# Side-chain swaps in an antibody Fv against a cyanobacterial 4'-phosphopantetheinyl transferase domain-containing protein

Target sequence: MTDKSWKFYNPTSDRTLTLVEVDSLPAIDEERYFTLAERNSFERGERRLQHLGGRLAAKQSILSYMPELSHQDVEIRRLPCGAPAVAFSPRGQITAADVGFGEWLLSISHTSRYAAAWAIGKHN

Starting Fv, with each chain numbered sequentially: VH: EVQLVESGGGLVQPGGSLRLSCAASGFTFSTRTIHWVRQAPGKGLEWVAYIIPLYGRTSYADSVKGRFTISADTSKNTAYLQMNSLRAEDTAVYYCARGGRPRSFDYWGQGTLVTVSS VL: DIQMTQSPSSLSASVGDRVTITCRASQSIGNSLAWYQQKPGKAPKLLIYSASSLYSGVPSRFSGSRSGTDFTLTISSLQPEDFATYYCQQFNSDTLLWTFGQGTKVEIK

Folding the sequences together gives this model.
Amino acid sequence: MTDKSWKFYNPTSDRTLTLVEVDSLPAIDEERYFTLAERNSFERGERRLQHLGGRLAAKQSILSYMPELSHQDVEIRRLPCGAPAVAFSPRGQITAADVGFGEWLLSISHTSRYAAAWAIGKHN
Amino acid sequence: EVQLVESGGGLVQPGGSLRLSCAASGFTFSTRTIHWVRQAPGKGLEWVAYIIPLYGRTSYADSVKGRFTISADTSKNTAYLQMNSLRAEDTAVYYCARGGRPRSFDYWGQGTLVTVSS
Amino acid sequence: DIQMTQSPSSLSASVGDRVTITCRASQSIGNSLAWYQQKPGKAPKLLIYSASSLYSGVPSRFSGSRSGTDFTLTISSLQPEDFATYYCQQFNSDTLLWTFGQGTKVEIK
């Protein structure tokens, strides 16, 4: 990705875990990488970049399995209980179904330096 | 093994109705894309409709919008195509197909013939 | 919606020939193109997906390629079992619709 301004790493070969460098995020093109709903939901304050990074890490893990999709096709939501969940655009739903993904399990965490997300799509 | 079996084809008069069934086995039905594709005698393939049972997502070709309805019963692993207001140009073999590679159809049934004739 | 122009409509070839079939999309579809083989009285079989990816179990003499909106199916050395009708199929990610080309019948010369 020659036009990307932010950095991420996949420590495992299956790419279920993504780490995003929080310090690489201040210049991120939020309109490119987040849906309108995500942008409207971002908290203000000292942890804003960490929260952006966590969603971005989750989106990156999911997109690694479906390279036909863009960041606009994958939306990370917060359920009323506080847990993260994924919603797909209409073409994202089709692509996930075509490759056999049903439910997605997400976990998001962060430190001051890294935001991390673990994403597993359930086959079957 | 993945199997798709169509049934319900037959002879019907113009303006009539018919319901096709696609019985699926060998995969998780609810999470896959299921399609209907038809082929008039001696003609090419025409995509008709799809459903993703998990999402309840459907879409239709313009040629059948408003007349055909695709649905699914996950308890029976079966998709349906309800065809109303049938016309002579709807005469075709109707195939049920599964999405299993991005945006394409990897498994197909044997087809069921629908003939719309006075 | 996206029109697919498949050519030729038919061709005659001998066993061992290199055969090339083309599809042109009326607008960009990225790599959202598949190729199918159909024999008389049978359902189509998937050959190539995502423009150039060979489906499992398909012989390596089949290949697909893309140049812009032009897509090509190539059979490097035609075999007796390859006499069939071939279809391309596109997916429009904006309208969520699929369209097939009109088909190319490959006949024995």

All structures here are predicted, and each outcome comes from comparing computed interfaces rather than from measurement.

## Step 1: heavy G100N

Heavy Gly100, in CDR-H3, only grazes target Asp98. With asparagine in its place, the design ranks worse and has no reliable pose, so the starting design remains the baseline. The loop may need glycine's flexibility or small size.

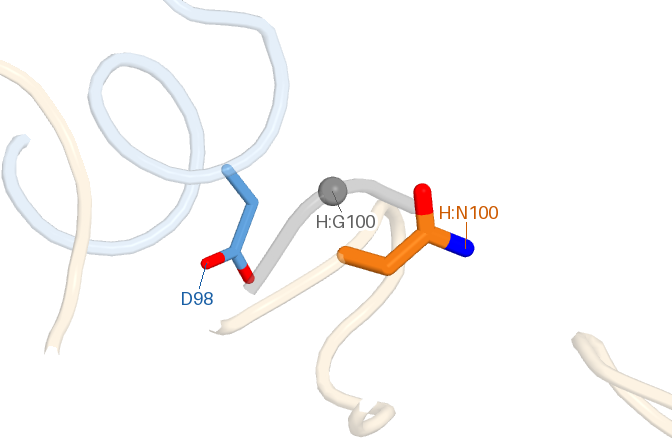
Heavy G100N beside target Asp98, with the old side chain gray, the new one orange and target residues blue. Dashes in these pictures mark polar contacts in a single prediction; the text follows the consensus of the predictions, so the two can differ.

## Step 2: heavy P102W

Tryptophan replaces heavy Pro102, a CDR-H3 residue resting against target Glu68 and Val99. The ranking hardly moves, and the swap is dropped. Tryptophan only brushes target Glu68 and Asp98, but new contacts elsewhere, including a salt bridge from heavy Arg103 to target Glu68, may offset the lost packing.

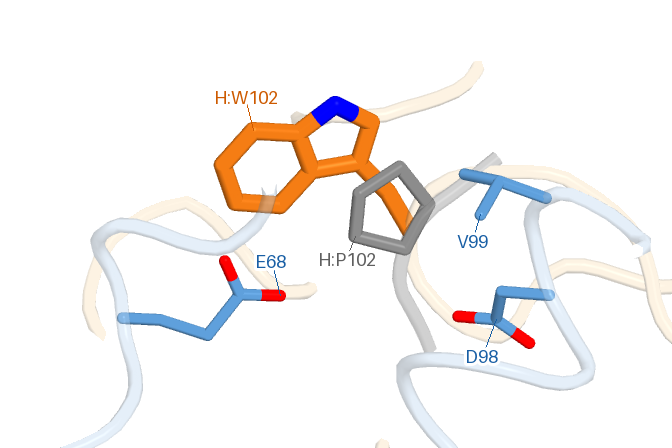
Heavy P102W with target Glu68, Asp98 and Val99.

## Step 3: heavy T33E

In CDR-H1, heavy Thr33 hydrogen-bonds to target Asp98. When it becomes glutamate, the modelled interface deteriorates sharply and the pose is uncertain. A longer, negatively charged side chain probably repels the aspartate.

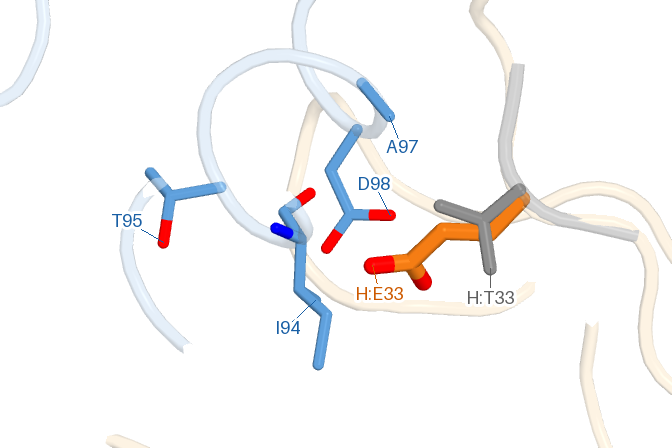
Heavy T33E, overlaid on the baseline pose, with target Ile94, Thr95, Ala97 and Asp98.

## Step 4: heavy T28D+R101Y

Heavy Thr28, in CDR-H1, lies against target Asn124 and hydrogen-bonds to its backbone, while heavy Arg101, in CDR-H3, skims target Asp98. With aspartate and tyrosine respectively, the design ranks better and becomes the baseline.

Heavy Asp28 packs and hydrogen-bonds with target Asn124, and heavy Tyr101 has only marginal contact with target Asp98 in this model. Heavy Thr31 gains packing on target Phe101, while heavy Thr33 loses its hydrogen bond and heavy Pro102 its packing. These mixed changes do not explain the gain, and neither swap can be credited alone.

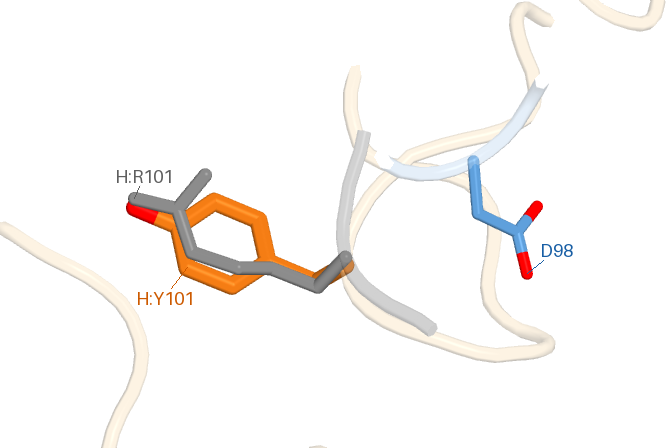
Heavy R101Y beside target Asp98.

## Step 5: heavy I52H+P102K

Histidine replaces heavy Ile52, which sits in CDR-H2 against target Gln93, Ile94 and Ala97, and lysine replaces heavy Pro102, now barely reaching target Glu68 and Asp98. The pair ranks far worse, with no dependable pose. A polar ring may suit that largely nonpolar helical patch poorly, although the lysine could also be responsible.

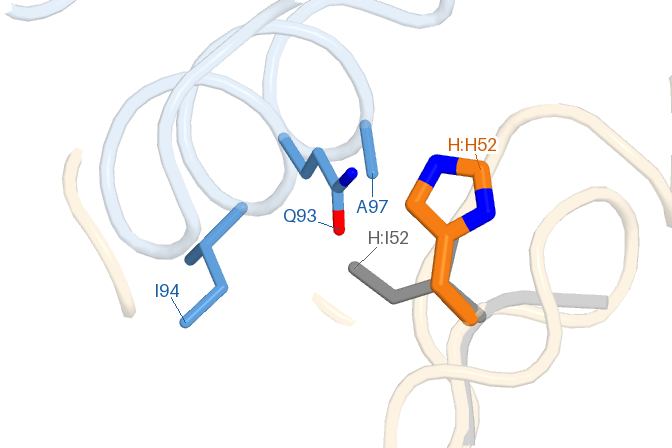
Heavy I52H, overlaid on the baseline pose, with target Gln93, Ile94 and Ala97.

## Step 6: heavy R57W

Heavy Arg57, in CDR-H2, leans on target Pro90 and hydrogen-bonds to target Gln93. Tryptophan here makes the modelled interface deteriorate greatly, and the Fv cannot be placed with confidence. The rigid ring may be unable to fit while preserving that bond.

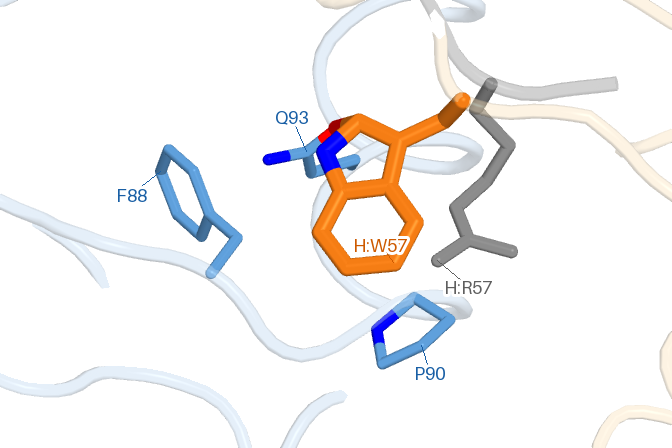
Heavy R57W with target Phe88, Pro90 and Gln93.

## Step 7: heavy Y55T

This swap puts threonine at heavy Tyr55, a CDR-H2 residue packed against target Gln93. The design ranks worse. The Fv adopts a different pose, in which the threonine lightly touches target Lys4, Trp6, Phe8, Gln60 and His71, suggesting that tyrosine helps hold the original arrangement.

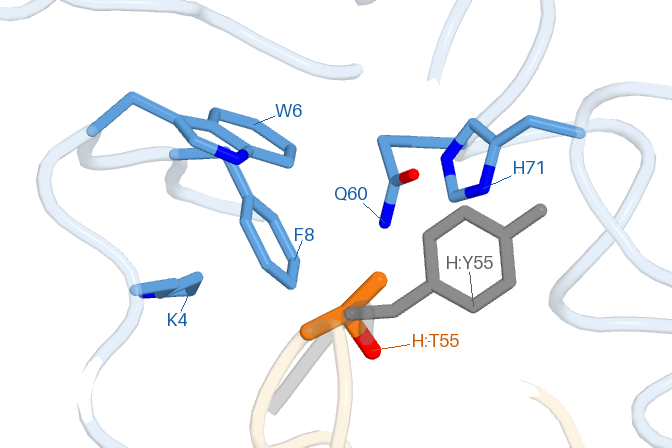
Heavy Y55T, with the baseline overlaid on the variant's pose, near target Lys4, Trp6, Phe8, Gln60 and His71.

## Step 8: heavy R57K

Lysine takes the place of heavy Arg57, the partner of target Pro90 and Gln93. The result ranks far worse and lacks a trustworthy pose. Positive charge alone appears insufficient, and the geometry of the hydrogen bond may matter more.

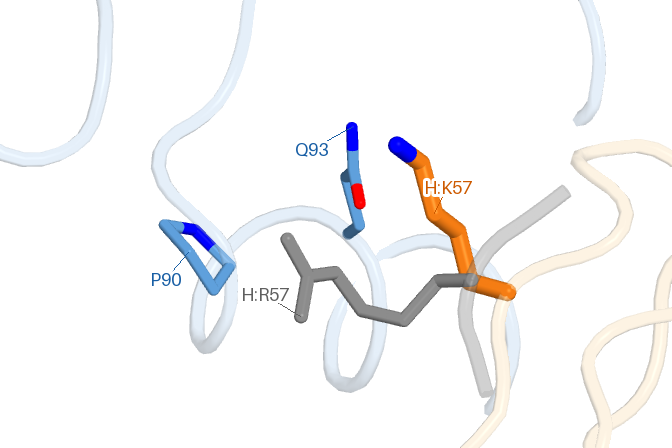
Heavy R57K with target Pro90 and Gln93.

## Step 9: heavy Y55F + light F91W

Heavy Tyr55, against target Gln93, loses its hydroxyl, while light Phe91, a CDR-L3 residue against target Ile94, grows into tryptophan. The modelled interface deteriorates severely, leaving the pose unresolved. The missing hydroxyl, crowding at target Ile94, or both could be the cause.

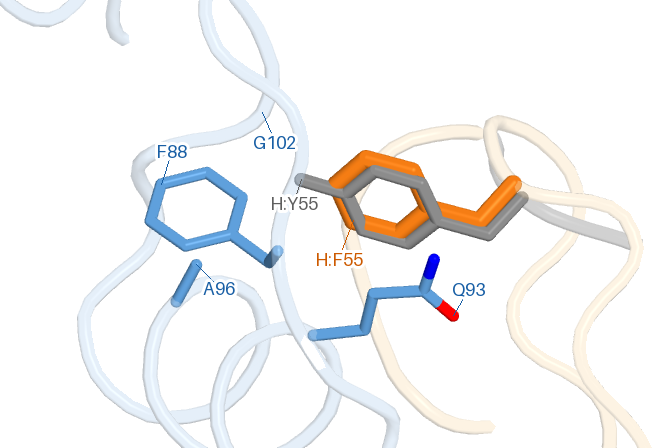
Heavy Y55F with target Phe88, Gln93, Ala96 and Gly102.

## Step 10: heavy Y55I + light F91H

The same partners of target Gln93 and Ile94 now become isoleucine on the heavy chain and histidine on the light. This design ranks far worse, and no reliable pose emerges. Losing one aromatic ring and making the other more polar may weaken packing on the helix, but the effects cannot be separated.

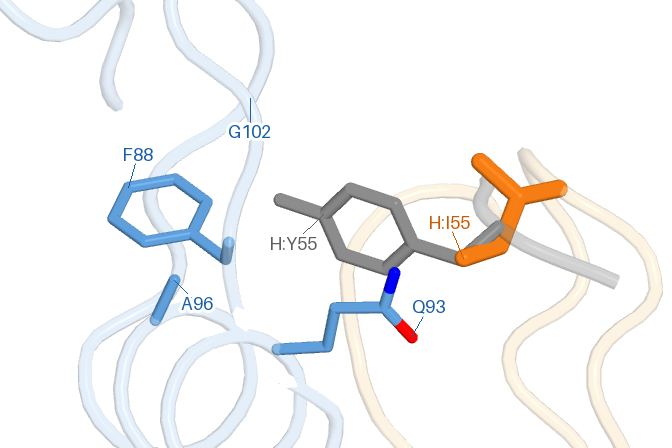
Heavy Y55I, overlaid on the baseline pose, with target Phe88, Gln93, Ala96 and Gly102.

## Step 11: heavy R103L

Heavy Arg103, in CDR-H3, forms a salt bridge with target Glu68 and hydrogen-bonds to target Thr95 and, through its own backbone, to target Asp98. Leucine ranks far worse, with the Fv's placement in doubt. Its side chain can make no polar contacts, which probably matters on this surface.

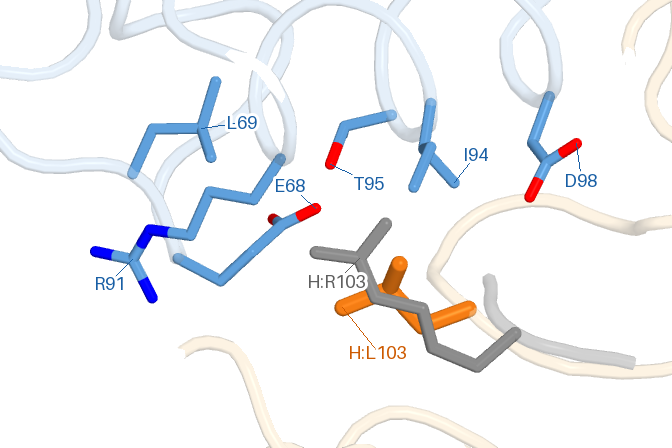
Heavy R103L with target Glu68, Ile94, Thr95 and Asp98.

## Step 12: heavy R57T+P102Y

Threonine replaces heavy Arg57 at target Pro90 and Gln93, and tyrosine replaces heavy Pro102, in faint contact with target Glu68 and Asp98. The ranking is essentially unchanged, so the baseline stays.

Heavy Thr57 keeps the hydrogen bond to target Gln93, and the backbone of heavy Tyr102 bonds to target Asp98. Packing is also gained on target Ile94 and Gly100. Arginine may be dispensable when its hydrogen bond survives, or the tyrosine may be compensating for a loss.

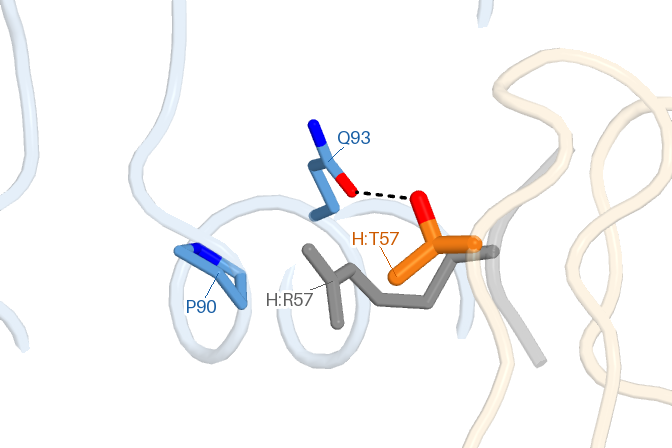
Heavy R57T with target Pro90 and Gln93.

## Step 13: heavy L54Y+S104T

Heavy Leu54, in CDR-H2, covers target Gly102, whereas heavy Ser104, in CDR-H3, has no consistent target contact. With tyrosine and threonine respectively, the modelled interface improves, and both swaps enter the baseline.

Heavy Tyr54 stays on target Gly102, and heavy Thr104 just reaches target Asp98. Heavy Thr31 now packs against target Gly100 and bonds to its backbone, while heavy Asp28 loses its bond to target Asn124. A flat ring may suit the exposed backbone at a glycine, though either swap could underlie the gain.

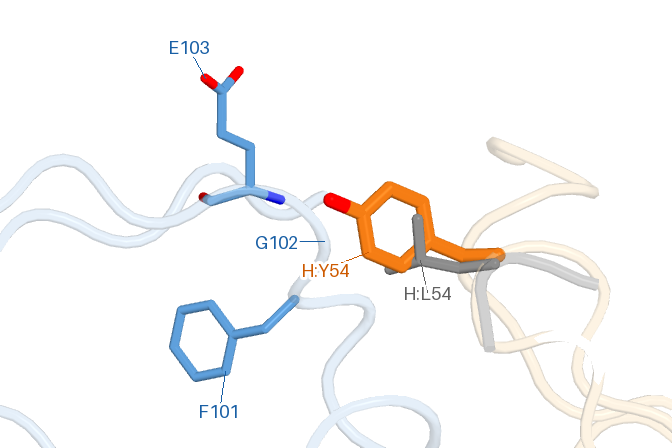
Heavy L54Y with target Phe101, Gly102 and Glu103.

## Step 14: heavy R103Y

In this baseline, heavy Arg103 packs against target Ile94 and Thr95 and hydrogen-bonds to target Thr95 and Asp98, without its earlier salt bridge. Tyrosine ranks better and is carried forward. It preserves these contacts and adds packing on target Glu68. Taken with the leucine result, this suggests that the position needs a large side chain able to hydrogen-bond, but no charge.

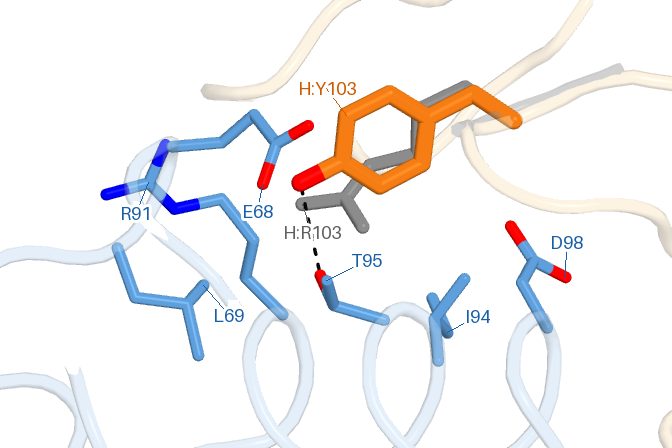
Heavy R103Y with target Glu68, Ile94, Thr95 and Asp98.

## Step 15: heavy Y55H

Heavy Tyr55, still against target Gln93, becomes histidine. The modelled interface deteriorates steeply. Yet histidine keeps that packing, and heavy Asp28 and Thr33 gain hydrogen bonds, so the contacts do not account for the result.

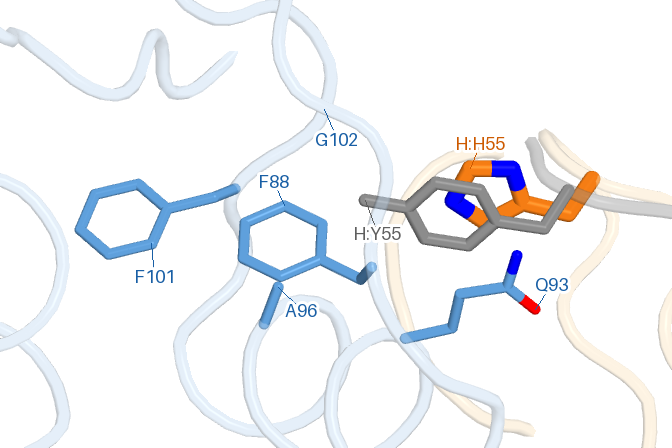
Heavy Y55H with target Phe88, Gln93, Ala96 and Phe101.

## Step 16: heavy Y55T+R57K

Heavy Tyr55 and Arg57 both lie against target Gln93, with the arginine also bonding to it and touching target Pro90. Threonine and lysine together rank far worse. Heavy Thr55 has no stable contact, and heavy Lys57 only grazes target Gln93. CDR-H1 loses its bonds to the backbone of target Val99 and Gly100, although heavy Arg32 gains a salt bridge to target Asp98. The looser hold on the helix probably outweighs that gain.

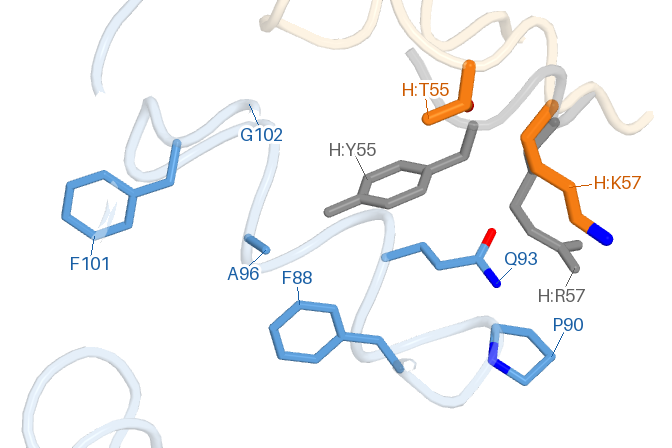
Heavy Y55T+R57K with target Phe88, Pro90, Gln93 and Ala96.

## Step 17: heavy Y101H

By now heavy Tyr101 packs against target Glu68, Thr95, Asp98 and Val99, hydrogen-bonds to the glutamate and pairs backbone to backbone with the aspartate. Histidine ranks about the same, and tyrosine is retained. The smaller polar ring keeps both bonds and loses only the packing on target Thr95, which likely explains the tolerance.

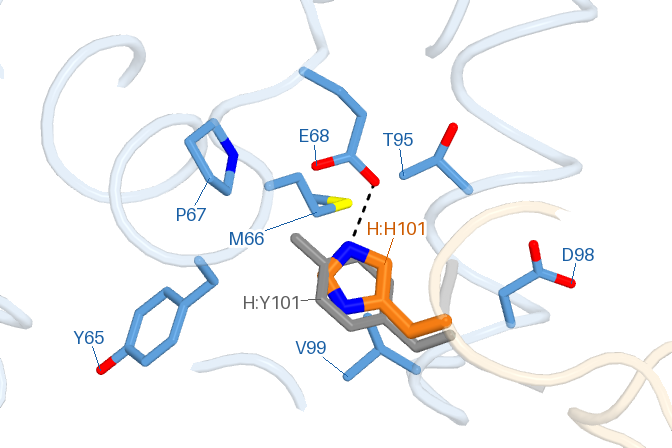
Heavy Y101H with target Glu68, Thr95, Asp98 and Val99.

## The resulting design and the target's preferences

The best design carries heavy T28D+L54Y+R101Y+R103Y+S104T and an unchanged light chain. It ranks far better than the start, and its interface is confidently predicted.

Final Fv: VH: EVQLVESGGGLVQPGGSLRLSCAASGFDFSTRTIHWVRQAPGKGLEWVAYIIPYYGRTSYADSVKGRFTISADTSKNTAYLQMNSLRAEDTAVYYCARGGYPYTFDYWGQGTLVTVSS VL: DIQMTQSPSSLSASVGDRVTITCRASQSIGNSLAWYQQKPGKAPKLLIYSASSLYSGVPSRFSGSRSGTDFTLTISSLQPEDFATYYCQQFNSDTLLWTFGQGTKVEIK

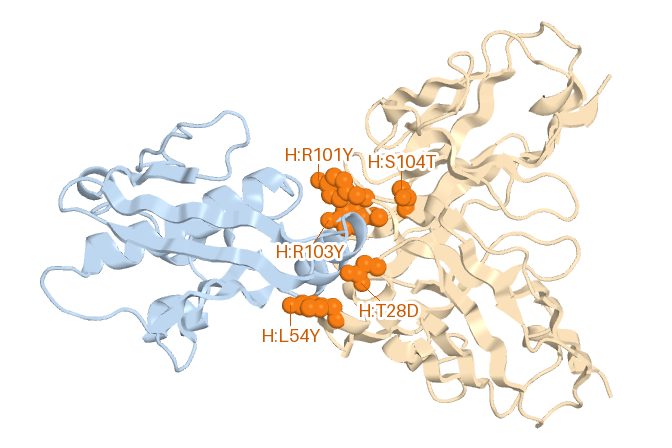
The final complex, with the target pale blue, the binder pale orange and side chains that differ from the start as orange spheres.

The predictions favor nonpolar and aromatic packing around target Ile94, supplied by heavy Tyr50 and Ile52 and light Leu96 and Trp98. At target Gln93, they favor tyrosine at heavy 55 and a well-placed hydrogen-bonding group at heavy 57, where threonine matches arginine in the one paired swap that tests it.

Around target Glu68, Thr95 and Asp98, they favor rings that can hydrogen-bond: tyrosine or histidine at heavy 101 and tyrosine at heavy 103. Heavy Thr31 and Arg32 bond to the target backbone from Asp98 to Gly100, and heavy Tyr54 covers target Gly102. Heavy 102 appears to tolerate aromatic residues without benefit.

On the heavy chain, the predictions disfavor glutamate at 33, threonine or histidine at 55, lysine or tryptophan at 57, asparagine at 100 and leucine at 103. Swaps at heavy Ile52 and light Phe91 also look risky, though that evidence comes only from pairs.